User: What chemical problem does this site on the topology modulation protein from Cytophagales pose for a binder?

Advisor: It is a largely helical surface where exposed tryptophans and aliphatic side chains lie among arginines and a lysine. A binder has to cover greasy patches while accommodating the positive charges beside them.

User: The target sequence is: MKRIAIFGSPGSGKSTLARKLSAQTGLPVVHLDRYYFNPGWVITSDAVFRQAITRAIAAECWITDGNYTTESQLTGRLDRADTLILLECPRWLCLWRVIRRIVSYYGRVRPDQAPGCPERLDWGFLRFVWQFPTKVERTRQLLLSLSDQKRVYFLRNKAEIEQFLATATTSEPEIGSSLLPPDRIDHA

The starting design, a 65-residue minibinder, is: MSKYTDFEREIIEMLIIAAEEMAKELGVDNITDDNYEALAEWMDEDELEFFKKGLKIAKEYLEEQ

A model of the two together, with the target as the first chain:
């Protein structure tokens, strides 16, 4: 595994998985959300965002964290990835994790440290998270269509994530031409 | 007057919605039971402790309404 793309709803744990995989593999992490916003004030245009993604995925080794399904097709993120991971977190857990993040930042917001997101307590955004399962299902179908060309994993809970991480570690030394992803594990 | 700000009330109500969906998926009757063992499959210790505190606040909120 050299180029890993991680997908999932807000609150699904994508960034945590990306960091754990990076620690195990030595692969650098790219958090795509950081390209979408300029510091503090400007939403990046679609063209600039896609160019930033294209530049980031040109390297031979990476872990990319972010859902951005349309941009992933247009920039070649899906084509260049050798491993595709979808976190299928239940929506109640995703919502709870978003709430925890909002509460944590709100309690720490200072006038001179407005990096916290009180404005991110938005019923529109929370409703978006609640309705996100439709987008997850479309992403699932897209990644399934690539499963004969790439390693594709659907991970739902802590145990499946831990089993995936254990398998990724043990497959590195002697896995060249004979490696096939464990089909039964991918379907759990 | 309520002892909760509008912000706190909205957060508590959203937490209740998430907890009720969890209860339905896990097959338990409601969010007030000690069903924390099943949550360890999903949450680490820090998340679980935060969630327990949230459920306690939600229980108190519902009893005061």
């Amino acid at each position: 595994m050299k180029r890993i793309a991680i997908f999932g709803s807000p609150g699904s744990g994508k960034s945590t998985l990306a960091r754990k995989l990076s620690a195990q593999t030595g692969l650098p992490v790219v958090h795509l959300d950081r390209y979408y916003f300029n510091p503090g004030w400007v939403i990046t245009s679609d063209a600039v965002f896609r160019q930033a993604i294209t530049r980031a995925i040109a390297a031979e080794c990476w872990i990319t964290d972010g859902n951005y399904t349309t941009e992933s097709q247009l920039t070649g993120r899906l084509d260049r990835a050798d491993t595709l991971i979808l976190l299928e977190c239940p929506r109640w857990l995703c919502l709870w994790r978003v709430i925890r993040r909002i509460v944590s930042y709100y309690g720490r917001v200072r006038p001179d440290q407005a990096p916290g997101c009180p404005e991110r307590l938005d019923w529109g955004f929370l409703r978006f998270v609640w309705q996100f399962p439709t987008k997850v299902e479309r992403t699932r179908q897209l990644l399934l269509s690539l499963s004969d060309q790439k390693r594709v994993y659907f991970l739902r809970n802590k145990a499946e994530i831990e089993q995936f991480l254990a398998t990724a570690t043990t497959s590195e030394p002697e896995i060249g031409s004979s490696l096939l992803p464990p089909d039964r594990i991918d379907h759990a | 007057m309520s002892k909760y700000t509008d912000f706190e009330r909205e957060i508590i109500e959203m937490l209740i919605i998430a907890a009720e969906e969890m209860a339905k998926e896990l097959g338990v009757d409601n969010i007030t039971d000690d069903n924390y063992e099943a949550l360890a499959e999903w949450m680490d210790e820090d998340e679980l402790e935060f969630f327990k505190k949230g459920l306690k606040i939600a229980k108190e909120y519902l009893e005061e309404q």

What kind of evidence do we have?

Advisor: The structures and the changes in binding are all computed, and none is measured. Each variant is compared with the parent sequence, meaning the best design up to that point.

User: What does binder Phe50 to Glu do, in helix 3?

Advisor: The substitution is predicted to be beneficial. Phe50 lies against target Trp96, Arg100 and Val103. Glutamate gives up Val103 but keeps Trp96 and forms a salt bridge with Arg100. Binder Glu47 also gains a salt bridge to Arg100 and a hydrogen bond to Trp96. A carboxylate probably suits this charged edge better than a ring does. Glu50 is carried forward.

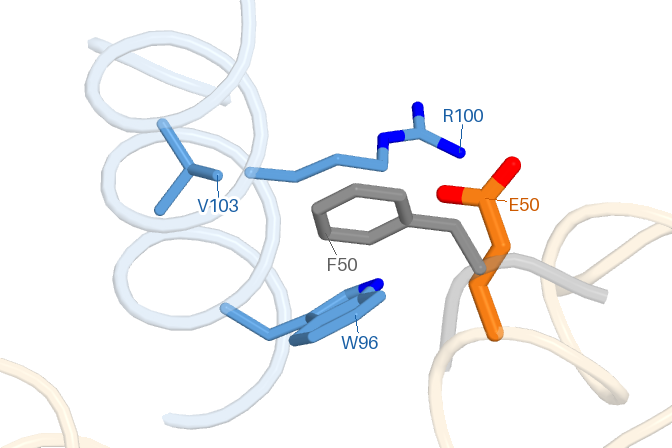
Binder Phe50 to Glu beside target Trp96, Arg100 and Val103, with the old side chain gray, the new one orange and target residues blue. Only one of the repeated predictions is pictured each time, with dashes for its possible hydrogen bonds; the discussion ignores those that don't recur across predictions.

User: How about Leu15 to Val in helix 1, together with Phe51 to Asp in helix 3?

Advisor: This variant ranks far lower. In the parent sequence both residues touch target Trp96, and Phe51 also meets Trp92. The variant has no reliably predicted binding arrangement, so its contacts are unknown. Shortening one hydrophobic side chain and replacing another with a charge plausibly disrupts the cover over these tryptophans, though neither substitution can be blamed individually. Both are discarded.

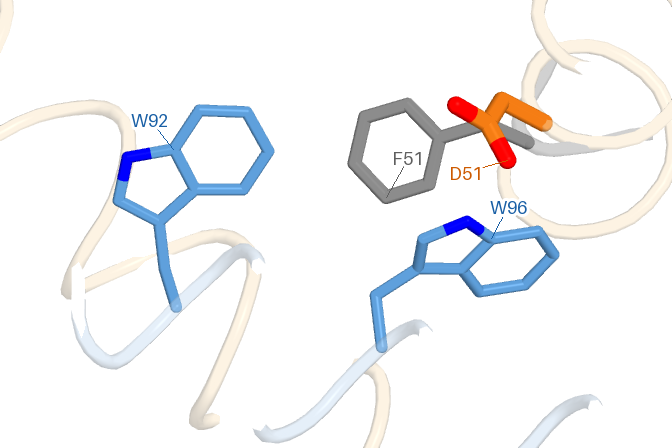
Phe51 to Asp near target Trp92 and Trp96, with the variant overlaid on the earlier design's pose.

User: And Glu21 to Asp, in helix 1?

Advisor: Predicted affinity is higher. Both acids form a salt bridge with target Arg91 and touch Trp92 and Trp130, but the shorter aspartate also hydrogen-bonds to the backbone of Trp92. Elsewhere, binder Glu13 gains contact with target Trp123, while binder Phe7 loses Ile102 and binder Glu25 loses its hydrogen bond to Trp92. The likely advantage is a carboxylate placed to serve both arginine and backbone. Asp21 joins the parent sequence.

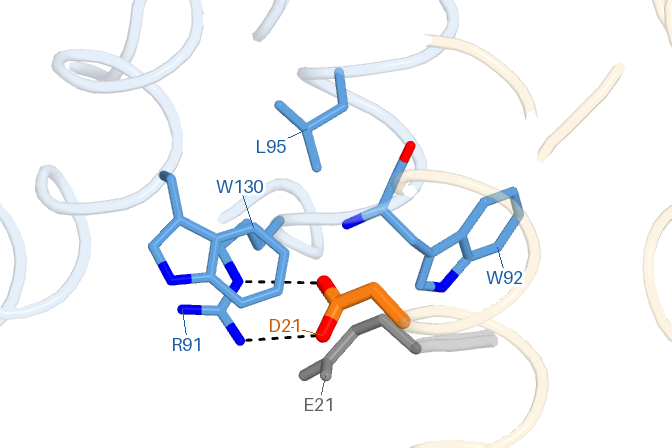
Glu21 to Asp among target Arg91, Trp92, Leu95 and Trp130.

User: What happens with Thr5 to Asn, in the loop before helix 1?

Advisor: It is predicted to be neutral. Neither small polar side chain makes lasting contact with the target, so Thr5 stays.

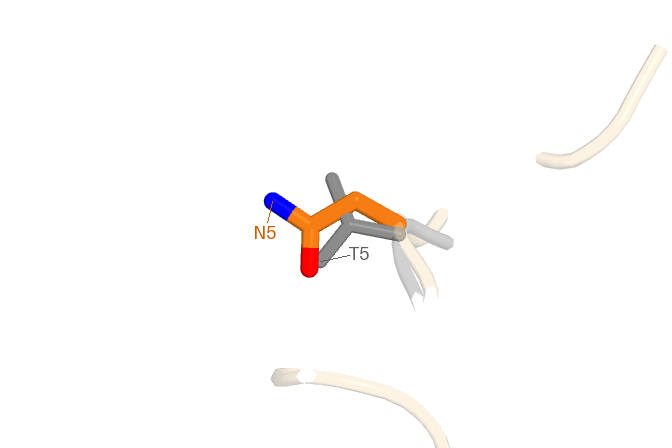
Thr5 to Asn, with no target residue near enough to draw.

User: What about Asp6 to Glu in helix 1, with Ala40 to Arg in helix 2?

Advisor: The pair ranks about level with the parent sequence. Position 6 stays clear of the target with either acid. Position 40 hydrogen-bonds to target Lys158 through its backbone, which alanine and arginine can do equally well. Binder Phe7 regains target Ile102 without evident benefit, and neither substitution is kept.

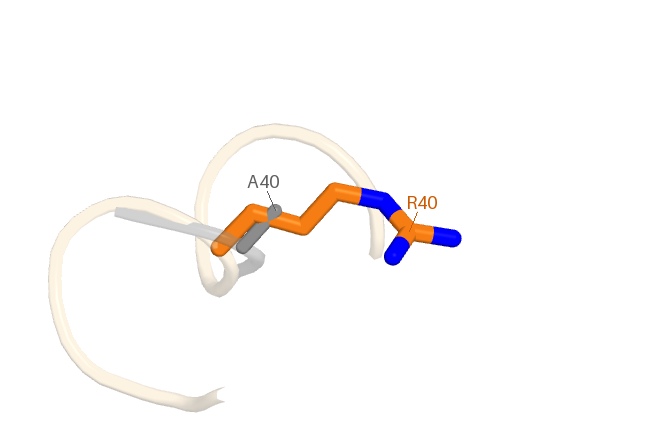
Ala40 to Arg, with no target residue within drawing range.

User: How does Met14 to Ala fare, in helix 1?

Advisor: Predicted affinity is essentially unchanged. Methionine reaches target Ile99, Leu121, Trp123 and Leu126, whereas alanine retains only Ile99 and Trp123. Binder Glu13 also loses Trp123, and binder Phe7 picks up Ile102. The contacts do not explain why so much hydrophobic surface can go at no clear cost. Met14 remains.

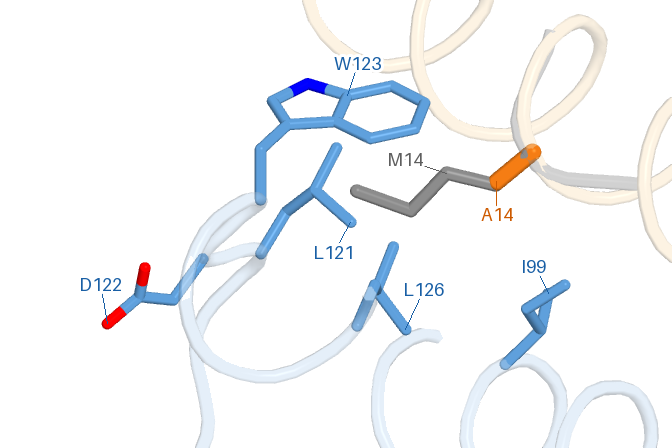
Met14 to Ala beside target Ile99, Leu121, Asp122, Trp123 and Leu126.

User: And Trp42 to Tyr, in helix 2?

Advisor: The ranking hardly moves. Tyrosine loses target Arg156 but preserves the contacts with Pro90, Trp92, Leu93 and Asn157, along with the hydrogen bond from the binder backbone to Arg97. The smaller aromatic ring seems to cover this patch adequately. The parent sequence keeps Trp42.

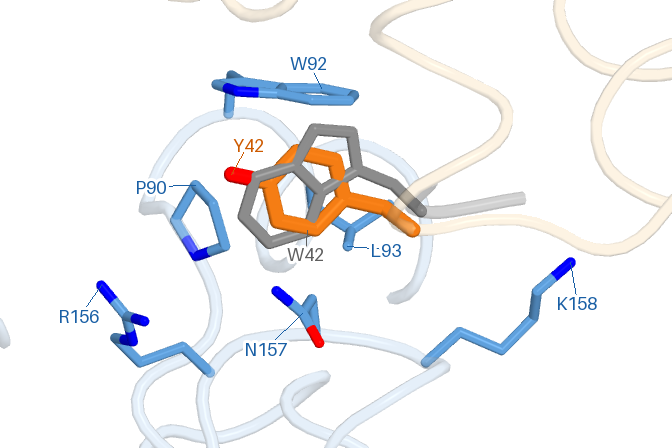
Trp42 to Tyr near target Pro90, Trp92, Leu93 and Arg156 through Lys158.

User: What does Ala18 to Met do, in helix 1?

Advisor: This substitution is predicted to be neutral. Alanine touches only target Leu95, and methionine extends to Trp92 and Trp96 as well, while binder Met43 loses Trp96. There is room for a larger hydrophobic group, but the added contact brings no clear predicted gain, so it is not adopted.

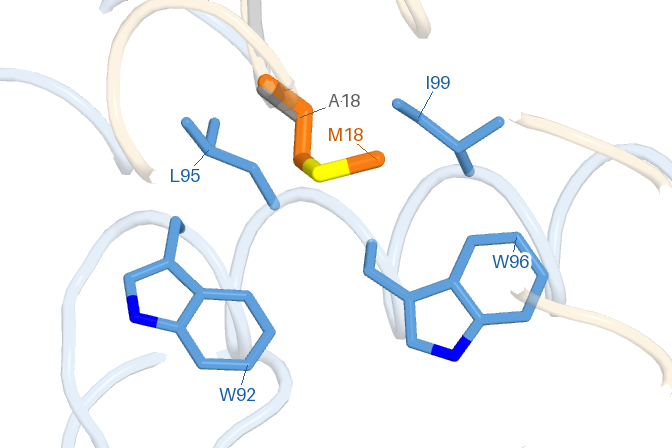
Ala18 to Met among target Trp92, Leu95, Trp96 and Ile99.

User: What about Ala18 to Val with Glu25 to Ala, both in helix 1?

Advisor: This variant ranks higher. Val18 adds target Trp92 and Trp96 to the existing Leu95 contact. Glu25 rests against Trp92, which Ala25 only grazes. Meanwhile binder Trp42 loses Trp92 and binder Met43 loses Trp96. Both substitutions are carried forward.

User: Is the valine responsible?

Advisor: That cannot be separated out. Methionine reaches the same target residues without a predicted gain, so those contacts alone are not enough. Valine's compact shape may fit better, removing a charge beside Trp92 may help, or both may matter.

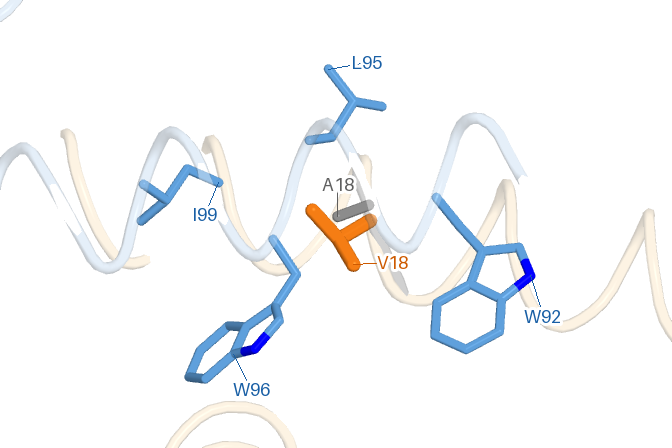
Ala18 to Val among target Trp92, Leu95, Trp96 and Ile99.

User: How does Trp42 to Tyr behave in this parent sequence?

Advisor: It again makes little predicted difference. Tyrosine restores contact with target Trp92 and keeps Pro90, Leu93, Asn157 and the backbone hydrogen bond to Arg97. The two rings appear interchangeable here, and Trp42 stays.

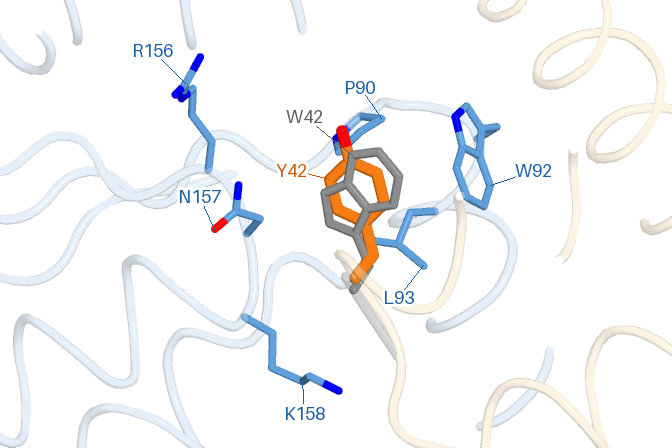
Trp42 to Tyr beside target Pro90, Trp92, Leu93 and Arg156 through Lys158.

User: And Lys24 to Arg, in helix 1?

Advisor: The predicted effect is neutral. Lysine has no persistent target contact, while arginine brings its positive charge near target Arg91. Any repulsion seems too weak to register, perhaps because water screens it. Lys24 is retained.

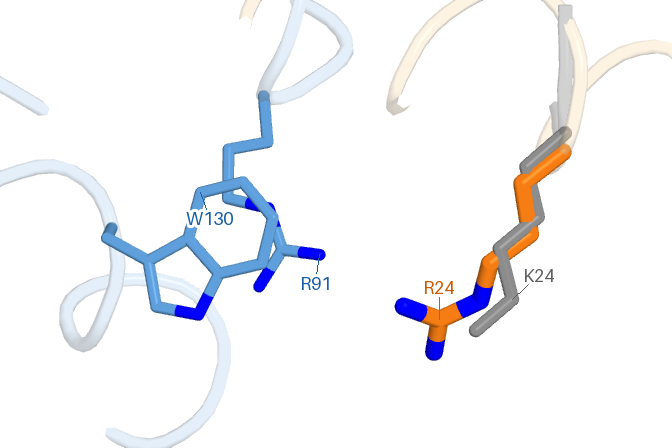
Lys24 to Arg near target Arg91 and Trp130.

User: What comes of Glu41 to Gln, in helix 2?

Advisor: It ranks much like the parent sequence. Glutamate touches and hydrogen-bonds to target Asn157. Glutamine loses both interactions but keeps the hydrogen bond between its backbone and that of target Lys158, and binder Trp42 regains Trp92. This suggests that the bond to Asn157 is dispensable. Glu41 stays.

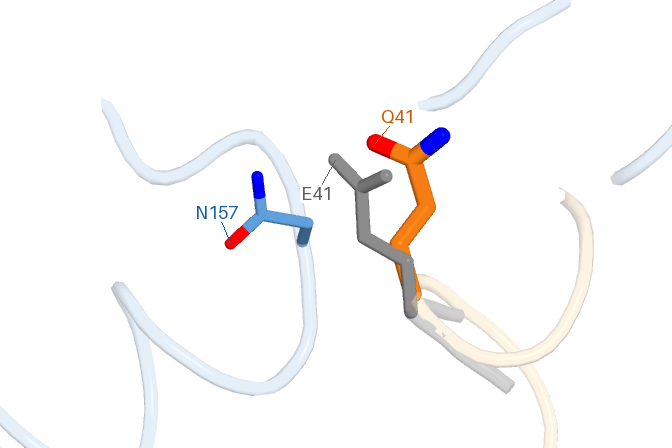
Glu41 to Gln beside target Asn157.

User: What if Glu41 to Val is combined with Trp42 to Tyr?

Advisor: Predicted affinity stays about where it is. Valine touches target Asn157 without the hydrogen bond, and the backbone link to Lys158 survives. Tyr42 keeps the tryptophan's contacts and adds Trp92, as it does alone. Position 41 seems to accept acidic, neutral polar or hydrophobic side chains, consistent with a role played mainly by its backbone. Neither substitution is adopted.

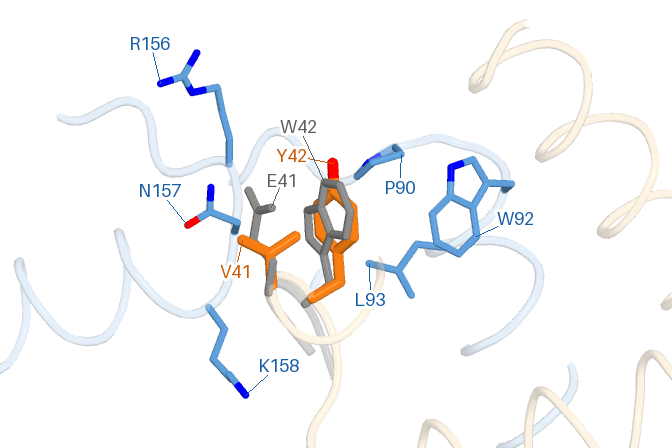
Glu41 to Val and Trp42 to Tyr near target Pro90, Trp92, Leu93 and Arg156 through Lys158.

User: How about Ile31 to Pro, in the loop after helix 1?

Advisor: The variant is predicted to be neutral. Neither residue engages the target consistently, and the loop apparently accommodates proline's restricted backbone. Ile31 remains.

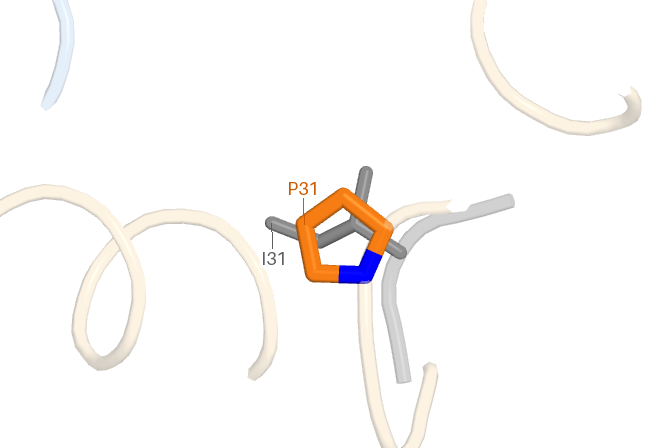
Ile31 to Pro, with no target residue close enough to show.

User: And Glu10 to Gln, in helix 1?

Advisor: It ranks neither clearly higher nor lower. Both side chains lie against target Leu121 and hydrogen-bond to Trp123, although binder Met43 loses Trp92 in the variant. An amide can accept a hydrogen bond as a carboxylate does, so the charge appears unnecessary. Glu10 is kept.

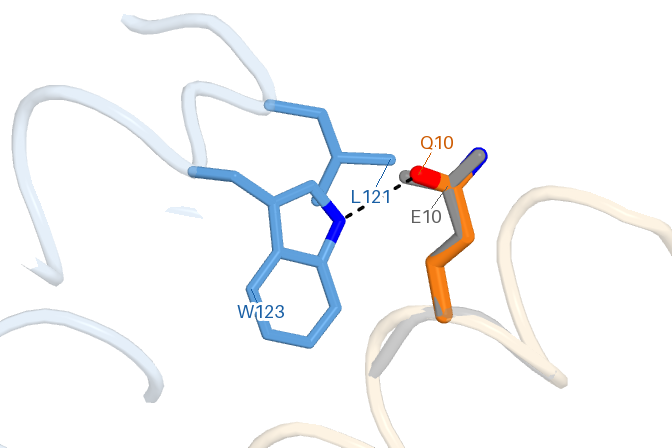
Glu10 to Gln beside target Leu121 and Trp123.

User: Which design comes out best overall?

Advisor: The one carrying Phe50 to Glu, Glu21 to Asp, Ala18 to Val and Glu25 to Ala. It ranks far higher than the starting design and its interface is confidently predicted, although whether it really binds is unknown.

Its sequence is: MSKYTDFEREIIEMLIIVAEDMAKALGVDNITDDNYEALAEWMDEDELEEFKKGLKIAKEYLEEQ

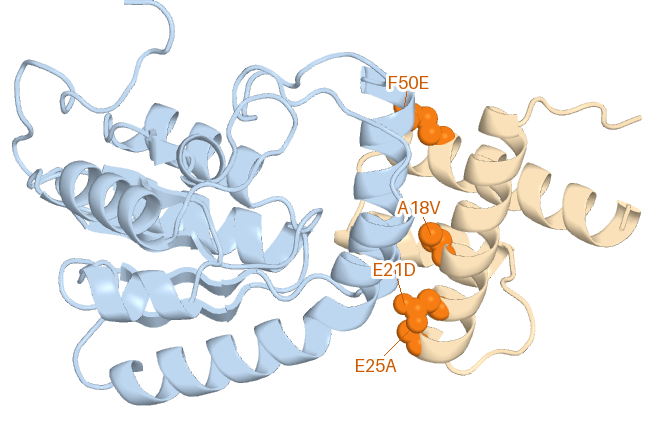
The final complex, with the target pale blue, the binder pale orange and the side chains that differ from the start as orange spheres.

User: So what does this target want from a binder?

Advisor: The predictions favor a hydrophobic center with acids at its edges. Binder Leu15, Val18, Met22, Leu39, Met43 and Phe51 cover the target patch around Trp92 and Trp96, with valine at 18 favored in combination with alanine at 25. Binder Phe7, Ile11, Met14 and Ile17 extend that cover toward target Leu121, Trp123 and Trp130, though position 14 tolerates alanine.

At the edges, the predictions favor a short acid at binder position 21, for target Arg91 and the Trp92 backbone, and glutamate at 50, for Arg100. Binder Glu47 and Asp44 pair with target Arg97 and Lys158. Position 42 takes either tryptophan or tyrosine, position 10 takes glutamate or glutamine, and positions 40 and 41 appear to work mostly through their backbones.

The main thing to avoid is shrinking Leu15 while putting a charge at 51, a combination predicted to be strongly deleterious. Little is expected from changing residues that stay clear of the target, and extra hydrophobic contact does not by itself raise predicted affinity.